The target is a carboxymuconolactone decarboxylase-like domain-containing protein from Actinomycetes: MTKAARVHLSKTFPSVYEKLAALSTEVGQVARDNGIEPLLSELVQMRASQITGCAYCLRVHTKKALALGEATERLTVLPAWREAGLYSERERAALALCEAMTLISDGHVSDEVYEAARAVFSEKEFAALSWVIVSINAFNRVAVTSRYLVDPVPAESPGPAHPGSPDNHAEAPATQPAP

The starting binder, a 73-residue minibinder, is the first working design: MLEEMKEIIGQMKDVEENGEDEDEMRREIDRLMDEFIDVAQELRREEGGEDEEVESYNLDAADILDKLYHIIL

In silico complex, binder last:
Amino acid sequence: MTKAARVHLSKTFPSVYEKLAALSTEVGQVARDNGIEPLLSELVQMRASQITGCAYCLRVHTKKALALGEATERLTVLPAWREAGLYSERERAALALCEAMTLISDGHVSDEVYEAARAVFSEKEFAALSWVIVSINAFNRVAVTSRYLVDPVPAESPGPAHPGSPDNHAEAPATQPAP
Amino acid sequence: MLEEMKEIIGQMKDVEENGEDEDEMRREIDRLMDEFIDVAQELRREEGGEDEEVESYNLDAADILDKLYHIIL
Repeated sequence: MTKAARVHLSKTFPSVYEKLAALSTEVGQVARDNGIEPLLSELVQMRASQITGCAYCLRVHTKKALALGEATERLTVLPAWREAGLYSERERAALALCEAMTLISDGHVSDEVYEAARAVFSEKEFAALSWVIVSINAFNRVAVTSRYLVDPVPAESPGPAHPGSPDNHAEAPATQPAP
Repeated sequence: MLEEMKEIIGQMKDVEENGEDEDEMRREIDRLMDEFIDVAQELRREEGGEDEEVESYNLDAADILDKLYHIIL
């Protein structure tokens, strides 16, 4: 299926995008330094990306989470996290905050959500986590507005081969997706 | 297993440092990351997942992907 090209926000004004990327790097460092474990950061970024429908963000954060040891089931059940016993009280508080901040115009961050998060997260942890959520929401908007597509990755070879490992390192002719 | 993870990390760093075309970089890092995930998951099954060196490689891979994510988005 061919869709009309859109303005690519990151390529049109790369200096603006570079400042957003620099912000994201700092946000990640602050989170690690202030008690937000990497898997929790990935979990909220996945949830925000599911809500906003950012396919590129979903691919990236799935790969990061799996590399960090996340379970596939926890990612596929995530949209229904309230119904599942797969998430800790800390994770549930973070997810509630993430949903409220992502759907900000649909009820804001209520006192109930805020207080539930503060019961689990210290002042610094809460602020760091909130910045992770702000950051991913910004990237979601850049990607969705630009309509950045997610192309197929080569299928896993038969047998005990590594997934996504083509026959050579050159991507252009052998594995290039055809529009 | 650990040597495979180290080799893949090296290749990911090479893409980050020496890549010139964003679409080619994206495709290569996506492929390498899938390969890394497979090896990391296999190693976790064999060793229980509490190895400090394995965790360090996992963090390195995630960091490289994040940097390249910012480049190609």

The site centers on the target helix carrying Y56, R59, V60, K63, K64, L66, A67 and L68, which meets the binder's second and third helices. The binder's C-terminal end reaches target Y17, A21, F139 and Y148. Every structure and every effect on binding described here comes from computation, not from experiment. All changes are made in the binder.

Q: How does binding shift, if at all, with D to A at position 30?

A: It isn't predicted to shift, so the working design keeps D30. This second-helix aspartate forms a salt bridge with target R59 and rests against K63. Alanine meets target V153 instead, the pose moves, and binder R31 reaches target P154. The new contacts may offset the lost charge pair.

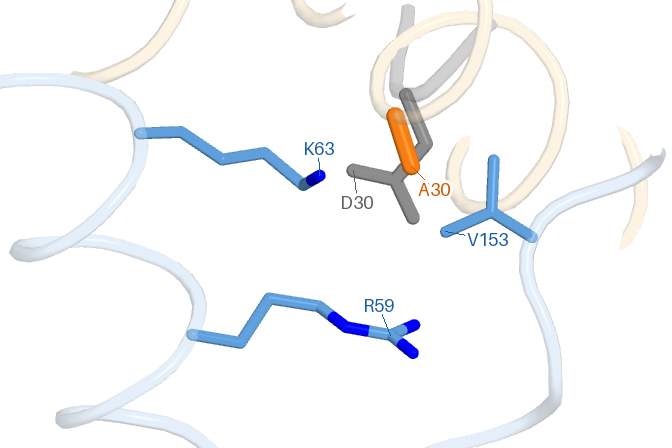
D to A at position 30, with the old side chain gray, the new one orange, and target R59, K63 and V153 blue. Each close-up shows one of several predicted models, with close polar atoms joined by dashes; the description keeps to bonds found in a majority of the models.

Q: Suppose D to E at position 34 is introduced. What happens to binding?

A: It is expected to weaken, and D34 stays. The longer glutamate loses the salt bridge to target K63 and only grazes V153. Binder D30 takes up the pairing with that lysine, apparently without making up the loss. Since charge is unchanged, reach probably matters here.

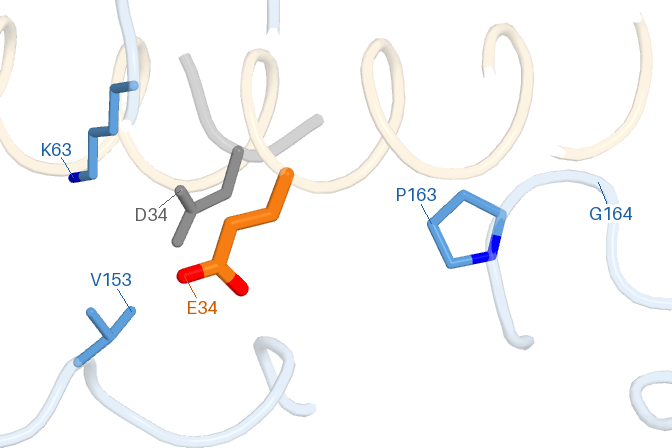
D to E at position 34, with target K63, V153, P163 and G164.

Q: Does D to E at position 30 compromise binding?

A: No, predicted binding is intact but no better, so D30 stays. Glutamate keeps the bridge to target R59 and trades K63 for V153. Binder R27 meets target P154, while binder E22 loses its bridge to target K11. Position 30 thus tolerates a lengthening that position 34 does not.

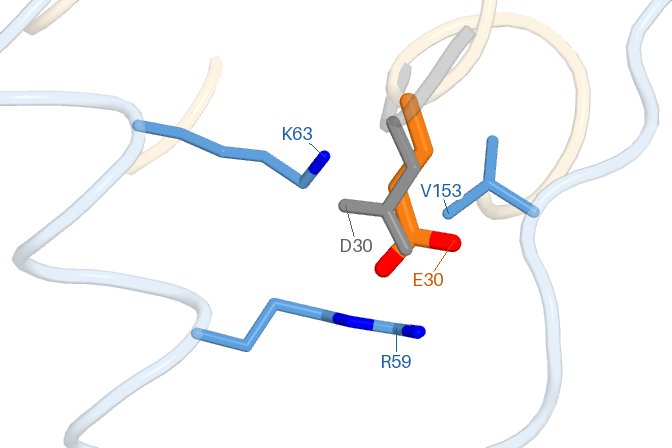
D to E at position 30, with target R59, K63 and V153.

Q: Is the binder worse than the working design after I to K at position 37?

A: Yes, it is predicted to bind far worse, and I37 stays. This second-helix isoleucine nestles against target K63, L66 and A67, whereas the mutant cannot be placed reliably on the target. A likely reason is that lysine brings a positive charge onto a largely nonpolar patch, beside another lysine.

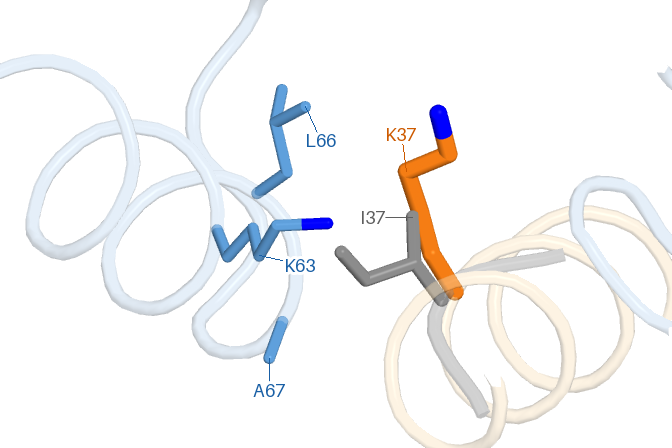
I to K at position 37, laid onto the earlier pose, with target K63, L66 and A67.

Q: Is Q to K at position 11, together with A to L at position 62, an upgrade?

A: No, it is a sideways move in predicted binding, and neither change is kept. Position 11, in the first helix, has no lasting target contact either way. In the third helix, leucine keeps alanine's contact with target K64 and adds L68, but the pose moves and binder L59 loses that same leucine. Gain and loss may cancel.

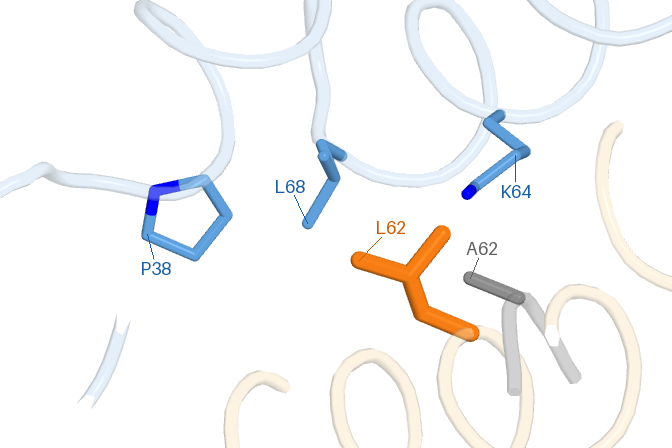
A to L at position 62, with target P38, K64 and L68.

Q: How does binding shift, if at all, with L to Y at position 65?

A: Predicted binding shifts sharply upward, and this mutant becomes the working design. The third-helix leucine only brushes target V60, K63 and K64, while tyrosine settles against V60 and K63. Its broad ring probably fills space beside the valine and the lysine's hydrocarbon stem. Elsewhere, binder R27 gains target P154, binder M33 gains target A67, and binder R44 hydrogen-bonds to the backbone of target L66.

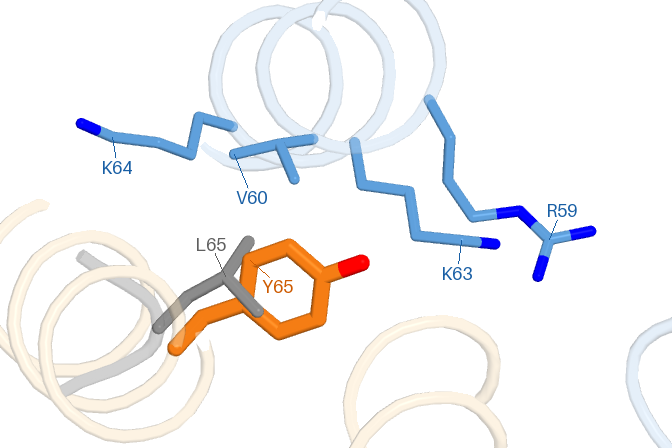
L to Y at position 65, with target R59, V60, K63 and K64.

Q: Suppose M to P at position 33 and F to L at position 36 are introduced. What happens?

A: Binding is expected to weaken greatly, so both are discarded. Binder M33 lies against target K63 and A67, and binder F36 against target A67, but the mutant has no dependable bound arrangement. Proline lacks the backbone NH that a helix needs and may distort the second helix, though the two changes cannot be judged separately.

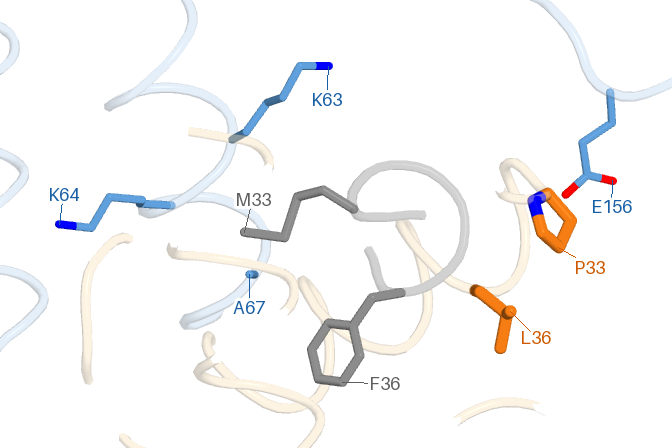
M to P at position 33 and F to L at position 36, laid onto the earlier pose, with target K63, K64, A67 and E156.

Q: Does L to M at position 73 compromise binding?

A: No, modelled binding is about the same, and the working design keeps L73. This terminal leucine sits among target Y17, Y56 and Y148. Methionine adds target F139, A143 and a backbone hydrogen bond to S10, while binder R31 meets target A155. The contacts don't explain why no benefit follows.

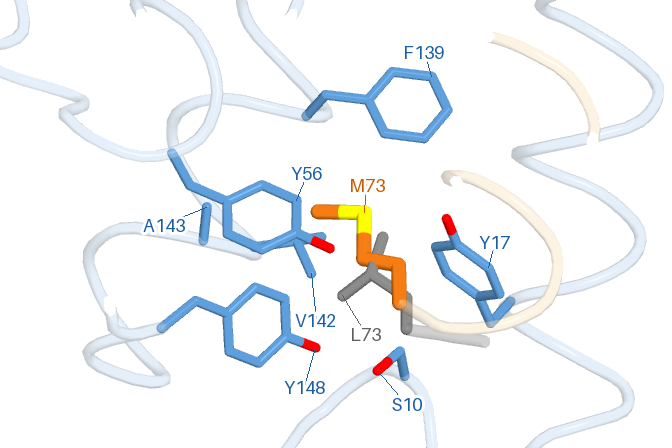
L to M at position 73, with target S10, Y17, Y56, F139, V142, A143 and Y148.

Q: Is the binder worse after E to R at position 4?

A: No, it is predicted to bind about the same, and E4 stays. Neither side chain engages the target consistently from this first-helix position, which probably explains why reversing the charge matters so little.

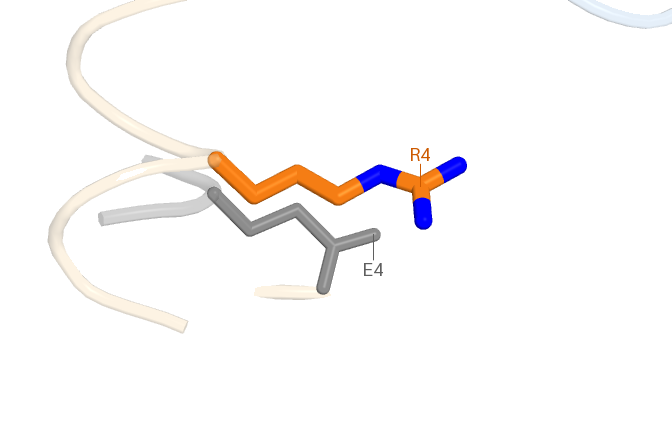
E to R at position 4, with no target residue near enough to draw.

Q: Is R to N at position 26, together with L to I at position 59, an upgrade?

A: No, it is a predicted downgrade, and neither is kept. Binder R26 has no lasting target contact, and asparagine merely skims target Y56. Binder L59 fits against target P38 and L68, whereas isoleucine only grazes L68. Binder D30 gains a salt bridge to target K63. Isoleucine's earlier branching may spoil the fit, but its effect is not isolated.

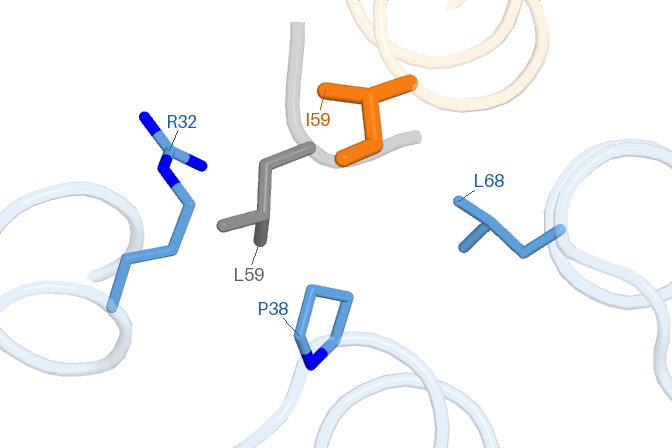
L to I at position 59, with target R32, P38 and L68.

Q: How does binding shift, if at all, with N to S at position 58 and H to L at position 70?

A: It is computed to shift upward, and both changes enter the working design. Serine keeps asparagine's hydrogen bond to the backbone of target A67 and its contact with L68, but no longer presses against A67. Leucine, like histidine, meets target A21 and F139, and adds a backbone hydrogen bond to Y17. Binder L73 gains target F139, while binder R44 loses its bond to target L66. Leucine may suit these nonpolar surroundings better, but neither change can take sole credit.

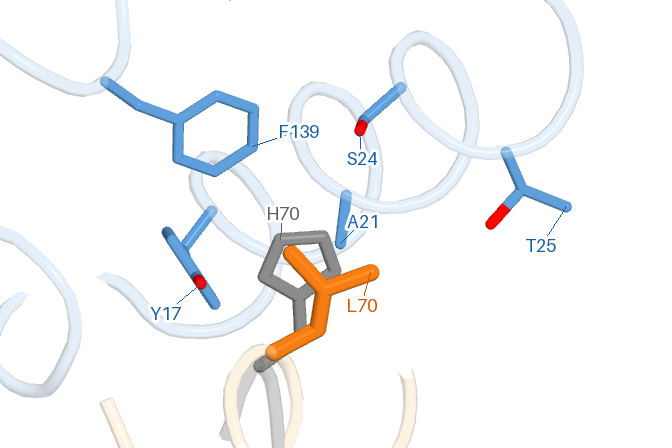
H to L at position 70, with target Y17, A21, S24, T25 and F139.

Q: Suppose I to F at position 37 is introduced. What happens to binding?

A: It is predicted to weaken, so I37 stays. Of target K63, L66 and A67, phenylalanine retains only L66, and binder A62 loses target K64. Taken with the lysine mutant, this suggests that the patch needs a compact shape as well as nonpolar character.

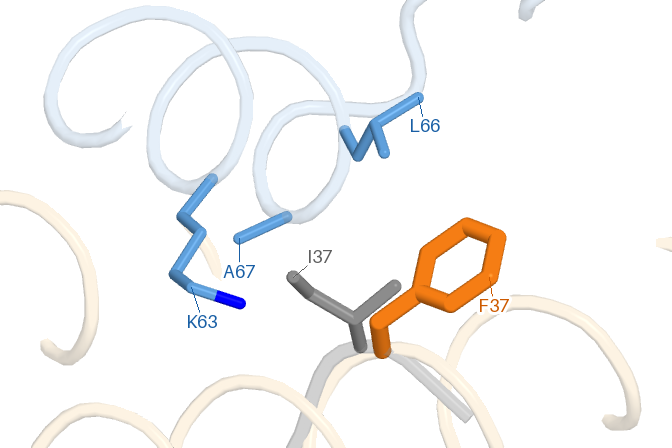
I to F at position 37, with target K63, L66 and A67.

Q: Does Y to I at position 65 compromise binding?

A: Yes, predicted binding is compromised, and Y65 stays. Tyrosine now covers target V60, K63 and K64, while isoleucine reaches only the lysines. Binder L73 also loses target F139, although binder R26 gains a salt bridge to target D151. Both leucine and isoleucine fall short here, plausibly because they lack the ring's reach toward target V60.

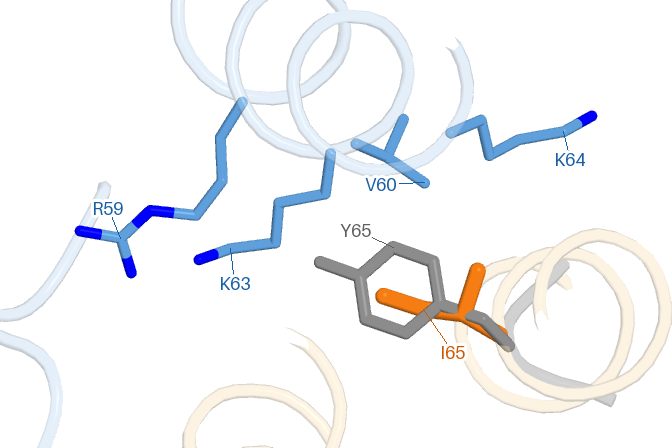
Y to I at position 65, with target R59, V60, K63 and K64.

Q: Is the binder worse after E to Q at position 35 and D to E at position 60?

A: No, computed binding is about the same, and neither is kept. These mild changes fall at positions that hold no persistent target contact before or after.

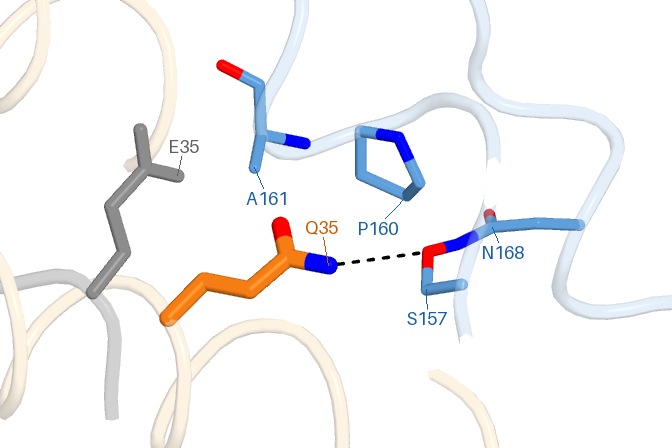
E to Q at position 35, with target S157, P160, A161 and N168.

Q: Is L to M at position 73 an upgrade over the present working design?

A: Yes, it is a predicted upgrade, and M73 is carried forward. Methionine keeps leucine's contacts with target Y17, Y56, F139 and Y148 and extends to V142 and A143. The backbone hydrogen bond to target S10 persists, the one to Y148 goes, and binder I72 gains one to target K11. The same change is neutral before binder S58 and L70 arrive, so its value seems to depend on context, perhaps on how nearby L70 seats the chain's end.

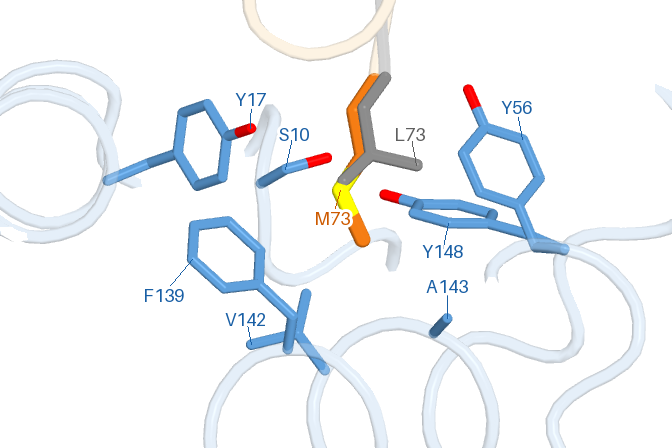
L to M at position 73, with target S10, Y17, Y56, F139, V142, A143 and Y148.

Q: How does binding shift, if at all, with E to D at position 50?

A: No shift is predicted, and E50 stays. This loop residue keeps its charge and has no regular partner on the target in either form.

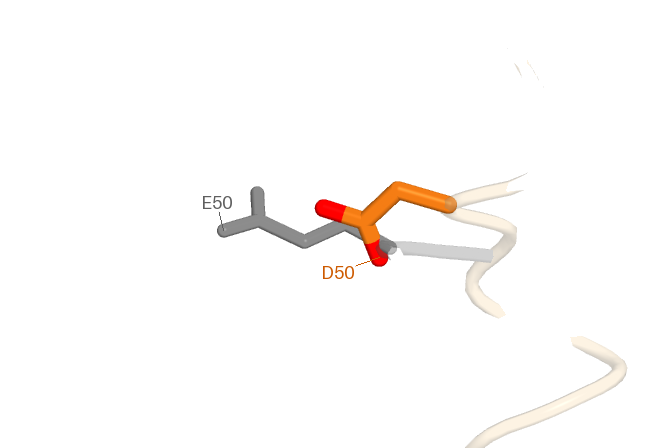
E to D at position 50, with no target residue near enough to draw.

The best design overall carries S58, Y65, L70 and M73, and is predicted to bind far better than the start, with a confidently modelled interface: MLEEMKEIIGQMKDVEENGEDEDEMRREIDRLMDEFIDVAQELRREEGGEDEEVESYSLDAADIYDKLYLIIM

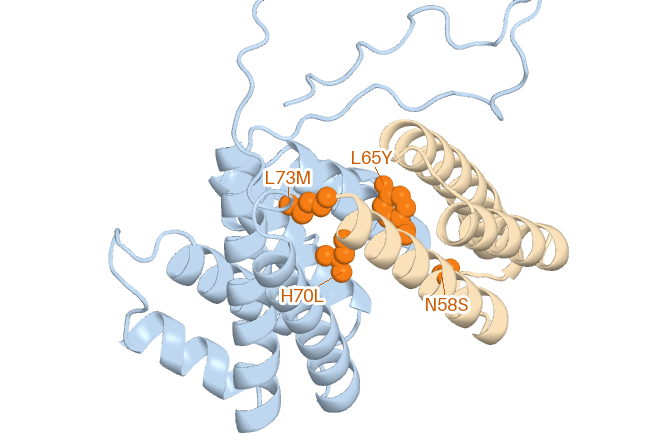
The final complex, with the target pale blue, the binder pale orange, and side chains that differ from the start as orange spheres.

Against this target, the predictions favor well-fitted, largely nonpolar side chains along the site's central helix. That means isoleucine at binder position 37 against target K63, L66 and A67, and a tyrosine ring at position 65 reaching target V60. Paired changes suggest, less firmly, keeping binder M33, F36 and L59. Near target Y17 and F139, the predictions favor leucine at position 70, tested only alongside S58, and in that setting a flexible methionine at position 73.

Around this core, binder E22, D30, D34 and D66 pair with target K11, R59, K63 and K64, respectively, while binder R44 and S58 hydrogen-bond to the target backbone. Position 34 favors the short aspartate, whereas position 30 accepts alanine or glutamate. Changes away from the interface offer little. The predictions argue against positive charge or a bulky ring at position 37, leucine or isoleucine at position 65, a longer acid at position 34, and probably proline within the second helix.